Mutating a minibinder against a Nocardia WXG100 protein

The target is a WXG100 family type VII secretion target from Nocardia.

Target sequence: MDIYYNRAKIEQTIADLQKAAQDLQTQDQGIRDASSKLAGAWESGAASTFQEVQNRWNNEFTDTQDAMTQLIKATQQALAAAIATDGKNASMILG

Starting binder sequence: SEEEEEEAKEKVFDAARSVGRLLGRLDKATEALLQFARENGMDDEEVEETLRELEESARPSERIIERIRNIAARIVELAKNQ

Predicted complex (target, then binder):
């Protein structure tokens, strides 16, 4: 497969992932904001239990963002390695 | 070298699997948040409006999560074609 064609598709796919990660961050901020309003509307007993649920959600969101960052990095590094290995010509494709 | 390329491919596959697992966990945590809010909703118009806001925020996040799953699958396919 032509490295030039595959490289362009890989770079576009990385950009798509970065955009989707930004969109997720924006929408998850909306979830955080709405859930904080709910916590403020409840009496202390329900608010305390809800805070545990919010904390679990925040941890899963943070872990997911970290995993997406690692996928972006791994994909960029694999593309760079394929290009470097094919130093004489651009025929190598990220595999 | 071919060994370096194979190692790089394996790191992509591992990272994509991690993304998939963690998106599933995030989706479950979001449902837990929504379920708690619905079960503890009160007969209060302000609470009901805020619940609606939470559900509306969660809807786009679910679509974005599915979009990310599809992108990760595409990355894996591109990596396999080498």
């Amino acid at each position: 497969m032509d490295i030039y064609y595959n490289r362009a598709k890989i770079e576009q796919t990385i950009a798509d992932l970065q955009k989707a990660a930004q969109d997720l961050q924006t929408q998850d901020q909306g979830i955080r904001d709405a859930s904080s309003k709910l916590a403020g509307a409840w009496e202390s007993g329900a608010a305390s239990t809800f805070q545990e649920v919010q904390n679990r959600w925040n941890n899963e969101f943070t872990d997911t963002q970290d995993a997406m960052t690692q996928l972006i990095k791994a994909t960029q590094q694999a593309l760079a390695a394929a290009i470097a290995t094919d130093g004489k010509n651009a025929s190598m494709i990220l595999g | 070298s071919e060994e370096e390329e194979e190692e790089a491919k394996e790191k992509v596959f591992d990272a994509a699997r991690s993304v998939g697992r963690l998106l599933g966990r995030l989706d479950k945590a979001t449902e837990a948040l929504l379920q708690f809010a619905r079960e503890n909703g009160m007969d209060d118009e302000e609470v009901e409006e805020t619940l609606r806001e939470l559900e509306e925020s969660a809807r786009p996040s679910e679509r974005i999560i599915e979009r990310i799953r599809n992108i990760a699958a595409r990355i894996v396919e591109l990596a396999k074609n080498q």

All structures and binding changes here are computed predictions, not measurements.

1. Q: What happens on changing binder glutamate 5 to lysine and valine 47 to glutamate? A: Binding is predicted to diminish sharply, so the starting design remains the parent sequence. Lys5 gains a salt bridge to target Asp86, and Glu47 hydrogen-bonds to target Trp42. Placing a charge against that aromatic ring may cost more than these bonds return.

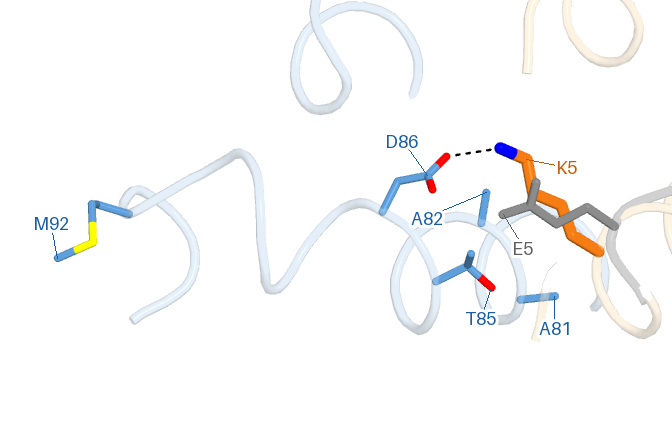
Glutamate 5 (gray) to lysine (orange), with target Ala82, Thr85 and Asp86 (blue). Only one of the repeated predictions is pictured each time, with dashes for its possible hydrogen bonds; some don't hold up in repeat predictions, and the text doesn't count them.

2. Q: What does changing binder leucine 22 to alanine do? A: It is expected to help, and this mutant becomes the parent sequence. Ala22 keeps the packing and backbone hydrogen bond with target Thr64 but no longer reaches Asp63. A bulky hydrocarbon may be a poor neighbor for that carboxylate.

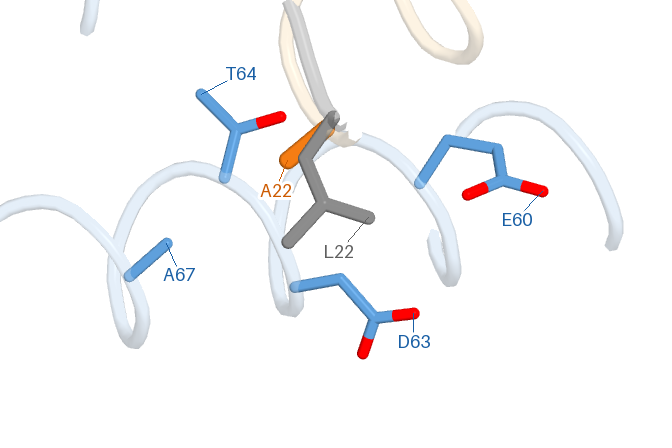
Leucine 22 to alanine, with target Asp63 and Thr64.

3. Q: How about binder asparagine 40 to glutamine? A: Predicted binding holds steady, and the mutation is not kept. This loop residue loses a backbone hydrogen bond with target Trp42 but still rests against it. Binder Ala37 now meets Trp42 too, perhaps compensating.

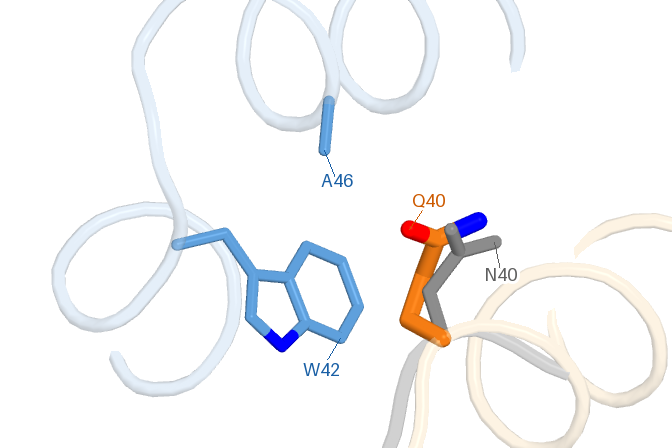
Asparagine 40 to glutamine, with target Trp42 and Ala46.

4. Q: What follows from alanine 58 to leucine and isoleucine 71 to asparagine, in the binder's second helix? A: The pair is expected to hurt and is dropped. Leu58 makes fuller contact with target Ile31, while Asn71 trades target Asp16 for Thr13 and stays beside Leu17. A polar amide may suit that leucine poorly.

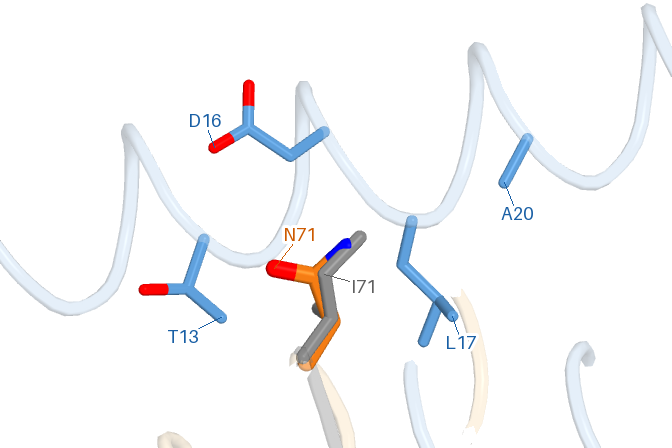
Isoleucine 71 to asparagine, with target Thr13, Asp16 and Leu17.

5. Q: How does the binder fare with leucine 54 to histidine and arginine 74 to lysine? A: These are predicted to diminish binding, so the parent sequence stays. His54 hydrogen-bonds to target Ser35 but leaves Ile31, while Lys74 keeps the contact with target Thr13. Lost hydrophobic packing is a plausible cause.

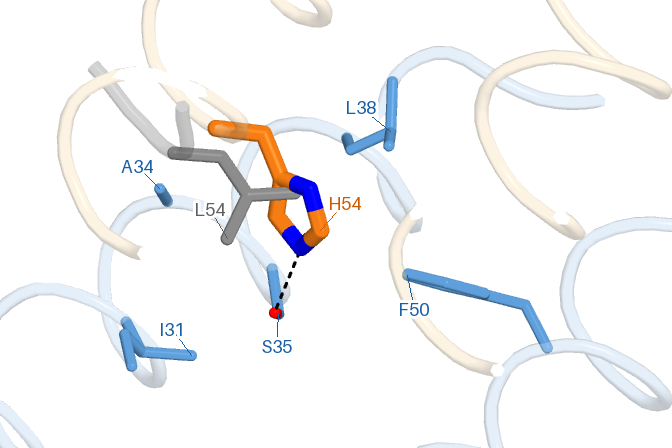
Leucine 54 to histidine, with target Ile31, Ser35 and Leu38.

6. Q: What about binder proline 60 to methionine with serine 61 to proline? A: The combination is expected to hurt and is set aside. Met60 still meets target Gln27, while Pro61 exchanges a hydrogen bond to target Asp28 for packing against Gln27 and Ile31. Proline may distort the helix more at its new position.

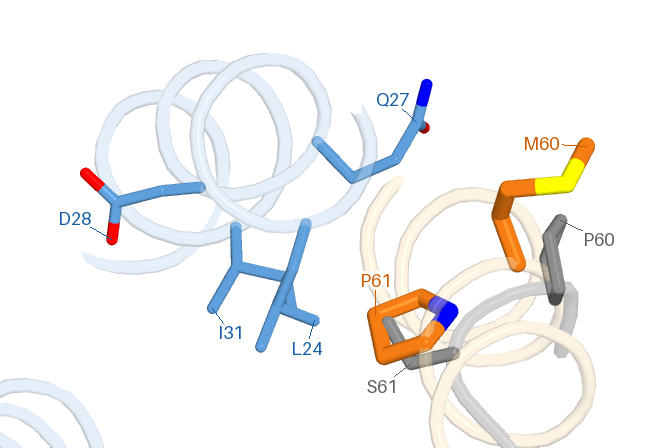
Proline 60 to methionine and serine 61 to proline, with target Gln27, Asp28 and Ile31.

7. Q: What comes of alanine 15 to valine and arginine 25 to aspartate, in the binder's first helix? A: Little change in binding is predicted, and neither is kept. Val15 reaches target Gln70 as well as Leu71, while Asp25 replaces a salt bridge to target Glu60 with like charges close together. The effects may cancel, or both may be small.

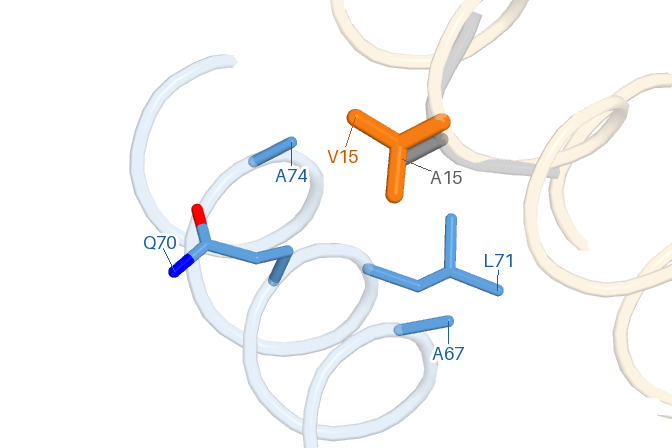
Alanine 15 to valine, with target Gln70 and Leu71.

8. Q: What if the binder takes arginine 67 to glutamate and isoleucine 71 to valine? A: Diminished binding is predicted, and the parent sequence stands. Glu67 has no lasting target contact, giving up Ala20 and the salt bridge to Asp23. Val71 retains target Asp16 and Leu17 and adds Thr13, so the charge reversal seems the likelier cause.

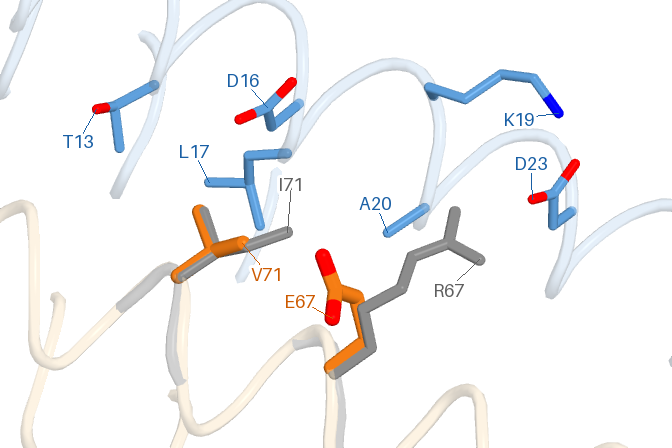
Arginine 67 to glutamate and isoleucine 71 to valine, with target Leu17, Ala20 and Asp23.

9. Q: How do binder phenylalanine 36 to methionine and isoleucine 75 to leucine fare? A: They are expected to be neutral and are not retained. Met36 trades target Trp42 and Ala46 for Val53, and Leu75 loses target Thr75 but keeps Thr13 and Leu71. Both remain hydrophobic, which may suffice.

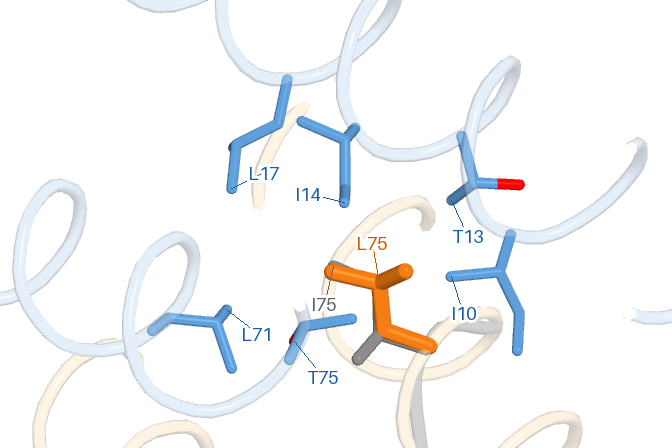
Isoleucine 75 to leucine, with target Thr13, Leu71 and Thr75.

10. Q: What about binder leucine 33 to phenylalanine plus leucine 54 to phenylalanine? A: This mutant is predicted to diminish binding and is discarded. Phe33 adds target Ile31 and Ser35, but Phe54 loses target Leu38, and binder Thr50 and Ser57 shed some packing. Two rings meeting target Ile31 may crowd the interface.

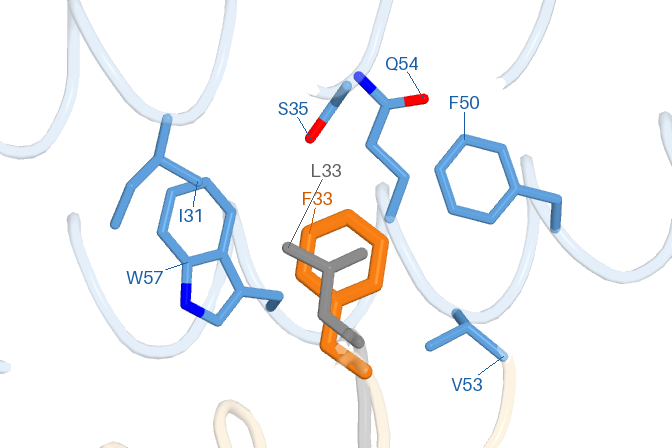
Leucine 33 to phenylalanine, with target Ile31, Phe50 and Trp57.

11. Q: What is the effect of binder isoleucine 64 to valine? A: Binding is predicted to stay about level, so isoleucine remains. The shorter side chain loses target Gln27 but still meets Asp23 and Leu24, suggesting that the extra reach matters little.

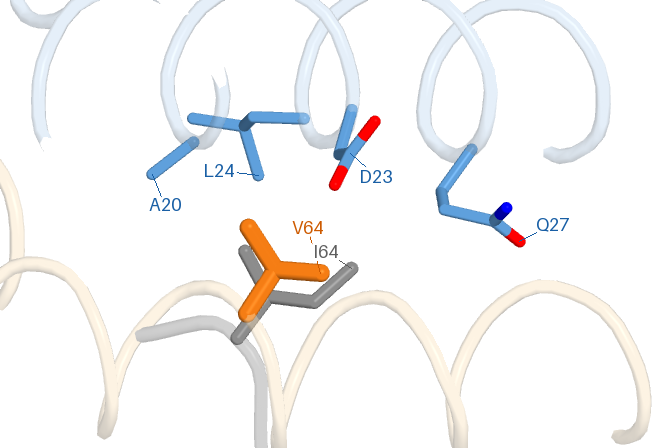
Isoleucine 64 to valine, with target Asp23, Leu24 and Gln27.

12. Q: How about binder valine 19 to isoleucine with arginine 25 to glutamate? A: Together they are expected to hurt, and neither carries forward. Ile19 loses target Leu71, while Glu25 forms a salt bridge with target Arg56 but faces the like charge of target Glu60. Since the mutant with binder Asp25 holds level, the fit of Ile19 may be at fault, though neither mutation is tested alone.

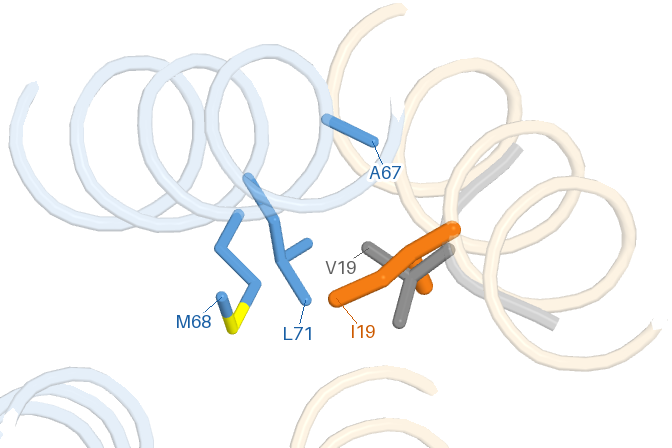
Valine 19 to isoleucine, with target Ala67, Met68 and Leu71.

13. Q: What do binder serine 1 to methionine and serine 57 to isoleucine do? A: No appreciable shift in binding is expected, and the parent sequence stays. Met1 only grazes the target. Ile57 keeps target Gly30 and Ile31 and adds a backbone hydrogen bond with Gln27, while packing elsewhere is both gained and lost.

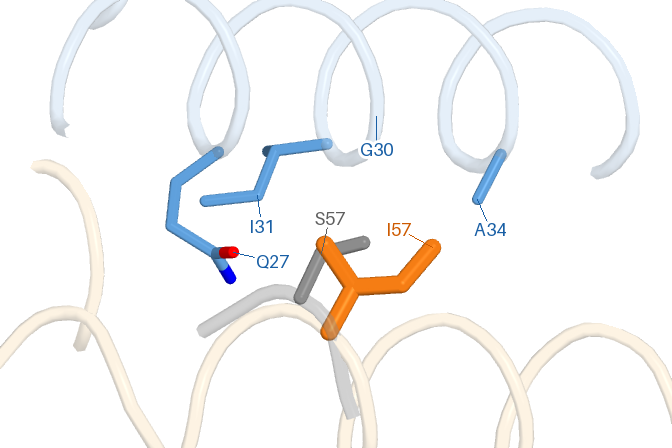
Serine 57 to isoleucine, with target Gln27, Gly30 and Ile31.

14. Q: What does binder phenylalanine 36 to methionine do alone? A: It is expected neither to help nor to hurt, and is not adopted. Met36 again swaps target Trp42 and Ala46 for Val53 while holding Thr49 and Phe50. An aromatic ring appears unnecessary here.

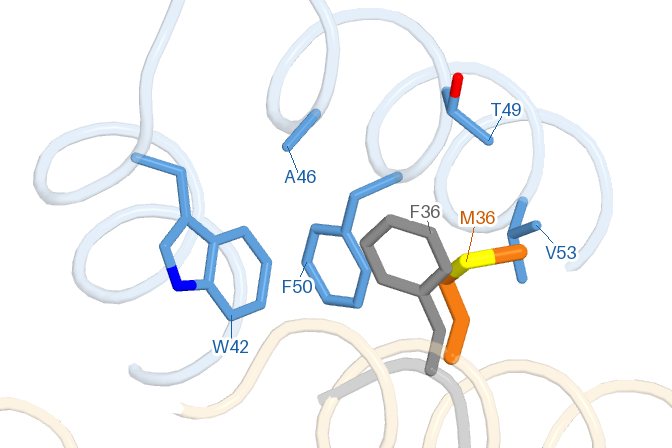
Phenylalanine 36 to methionine, with target Trp42, Phe50 and Val53.

15. Q: What follows from glutamate 5 to tyrosine and glutamine 82 to leucine, near the binder's ends? A: Predicted binding is essentially unchanged, so neither is kept. Tyr5 adds target Ala81, and Leu82 settles against target Ile10, Ala78, Leu79 and Ala82. The contacts do not explain why this extra packing brings no gain.

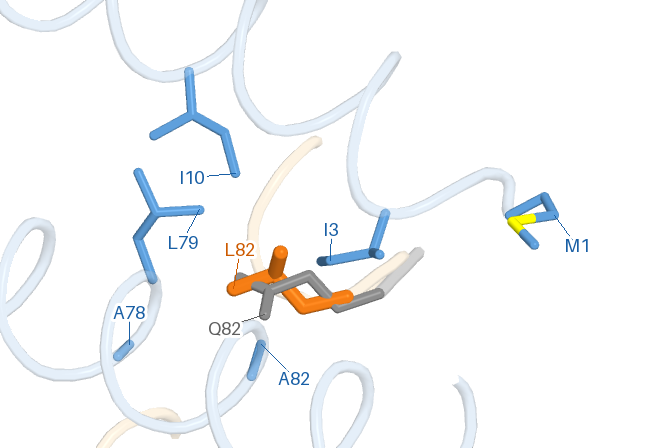
Glutamine 82 to leucine, with target Ile10, Leu79 and Ala82.

16. Q: How about binder alanine 15 to arginine with serine 61 to alanine? A: The pair is predicted to boost binding, and both enter the parent sequence. Arg15 lies against target Gln70 as well as Leu71, and Ala61 trades the hydrogen bond to target Asp28 for packing with Gln27. Arginine's reach or alanine's preference for helices may contribute, but neither mutation is isolated.

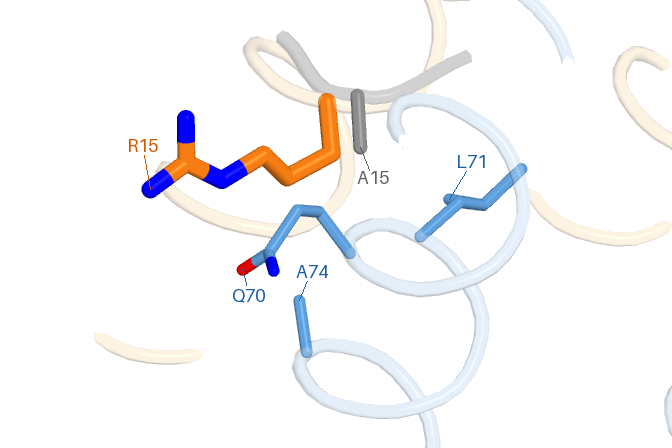
Alanine 15 to arginine, with target Gln70, Leu71 and Ala74.

17. Q: What comes of binder valine 12 to alanine and leucine 26 to serine? A: They are expected to hurt greatly and are rejected. The mutant has no reliably predicted placement on the target, so its contacts are unknown. In the parent sequence, Val12 touches target Ala74, and Leu26 nests among target Leu24, Trp57, Glu60, Phe61 and Thr64. Small, polar serine probably leaves that largely hydrophobic site unfilled.

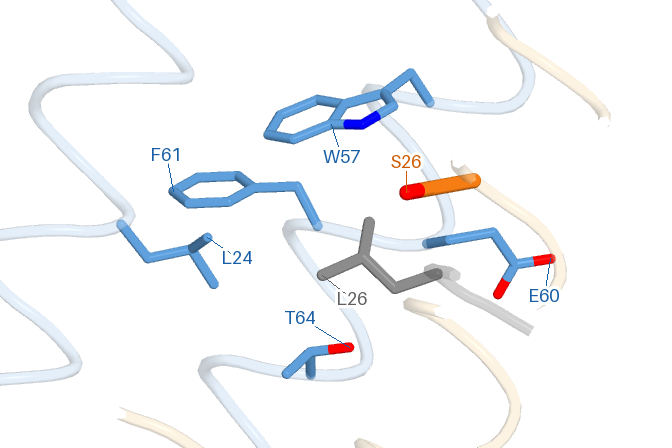
Leucine 26 to serine, laid onto the parent's pose, with target Leu24, Trp57 and Phe61.

18. Q: What happens with binder alanine 29 to glycine? A: Binding is predicted to be much the same, and alanine stays. Ala29 rests against target Arg56, Trp57 and Glu60, whereas glycine only brushes the latter two, and binder Arg25 loses its salt bridge to target Glu60. The contacts leave this tolerance unexplained.

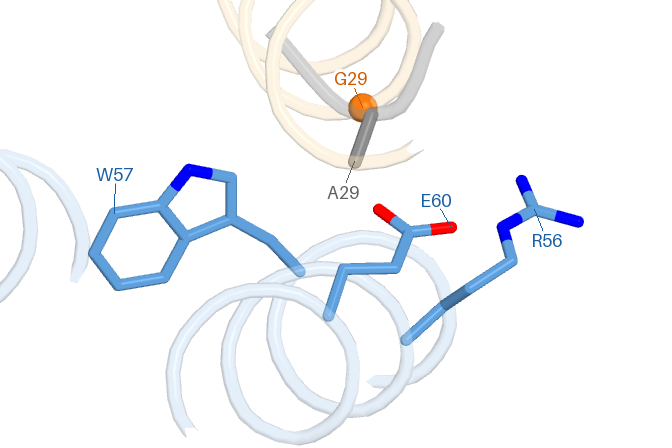
Alanine 29 to glycine, with target Arg56, Trp57 and Glu60.

The best design carries alanine 15 to arginine, leucine 22 to alanine and serine 61 to alanine. It is predicted to bind better than the start, with a confidently modelled interface.

Final binder sequence: SEEEEEEAKEKVFDRARSVGRALGRLDKATEALLQFARENGMDDEEVEETLRELEESARPAERIIERIRNIAARIVELAKNQ

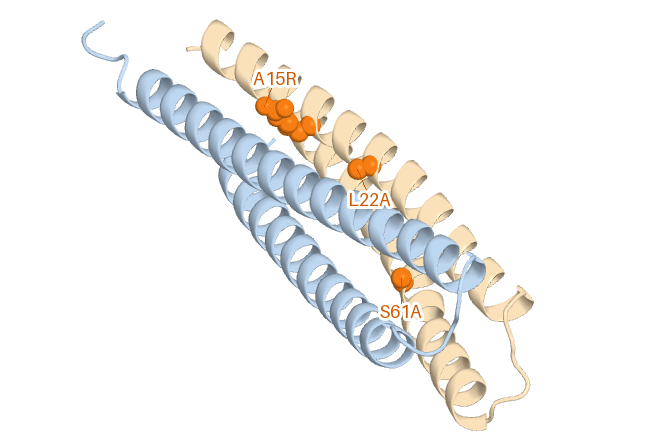
The final complex, with the target pale blue, the binder pale orange and the mutated side chains as orange spheres.

The predictions favor two binder helices presenting a mostly hydrophobic face. On the first, Val19 meets target Met68 and Leu71, while Leu26 and Leu33 contact target Trp57. On the second, Leu54 covers target Ile31, and Ile71 covers target Leu17. Medium-sized aliphatic side chains appear to suit these positions, though the evidence comes from paired mutations. The predictions also favor a small alanine at binder position 22, Arg15 together with Ala61, and probably a positive charge at 67 opposite target Asp23. Binder position 36 accepts phenylalanine or methionine, and 64 isoleucine or valine.

The paired mutants suggest avoiding polar side chains at binder positions 26, 54 and 71, glutamate at 47 or 67, proline at 61, and phenylalanine at both 33 and 54. Added contacts alone do not ensure better predicted binding.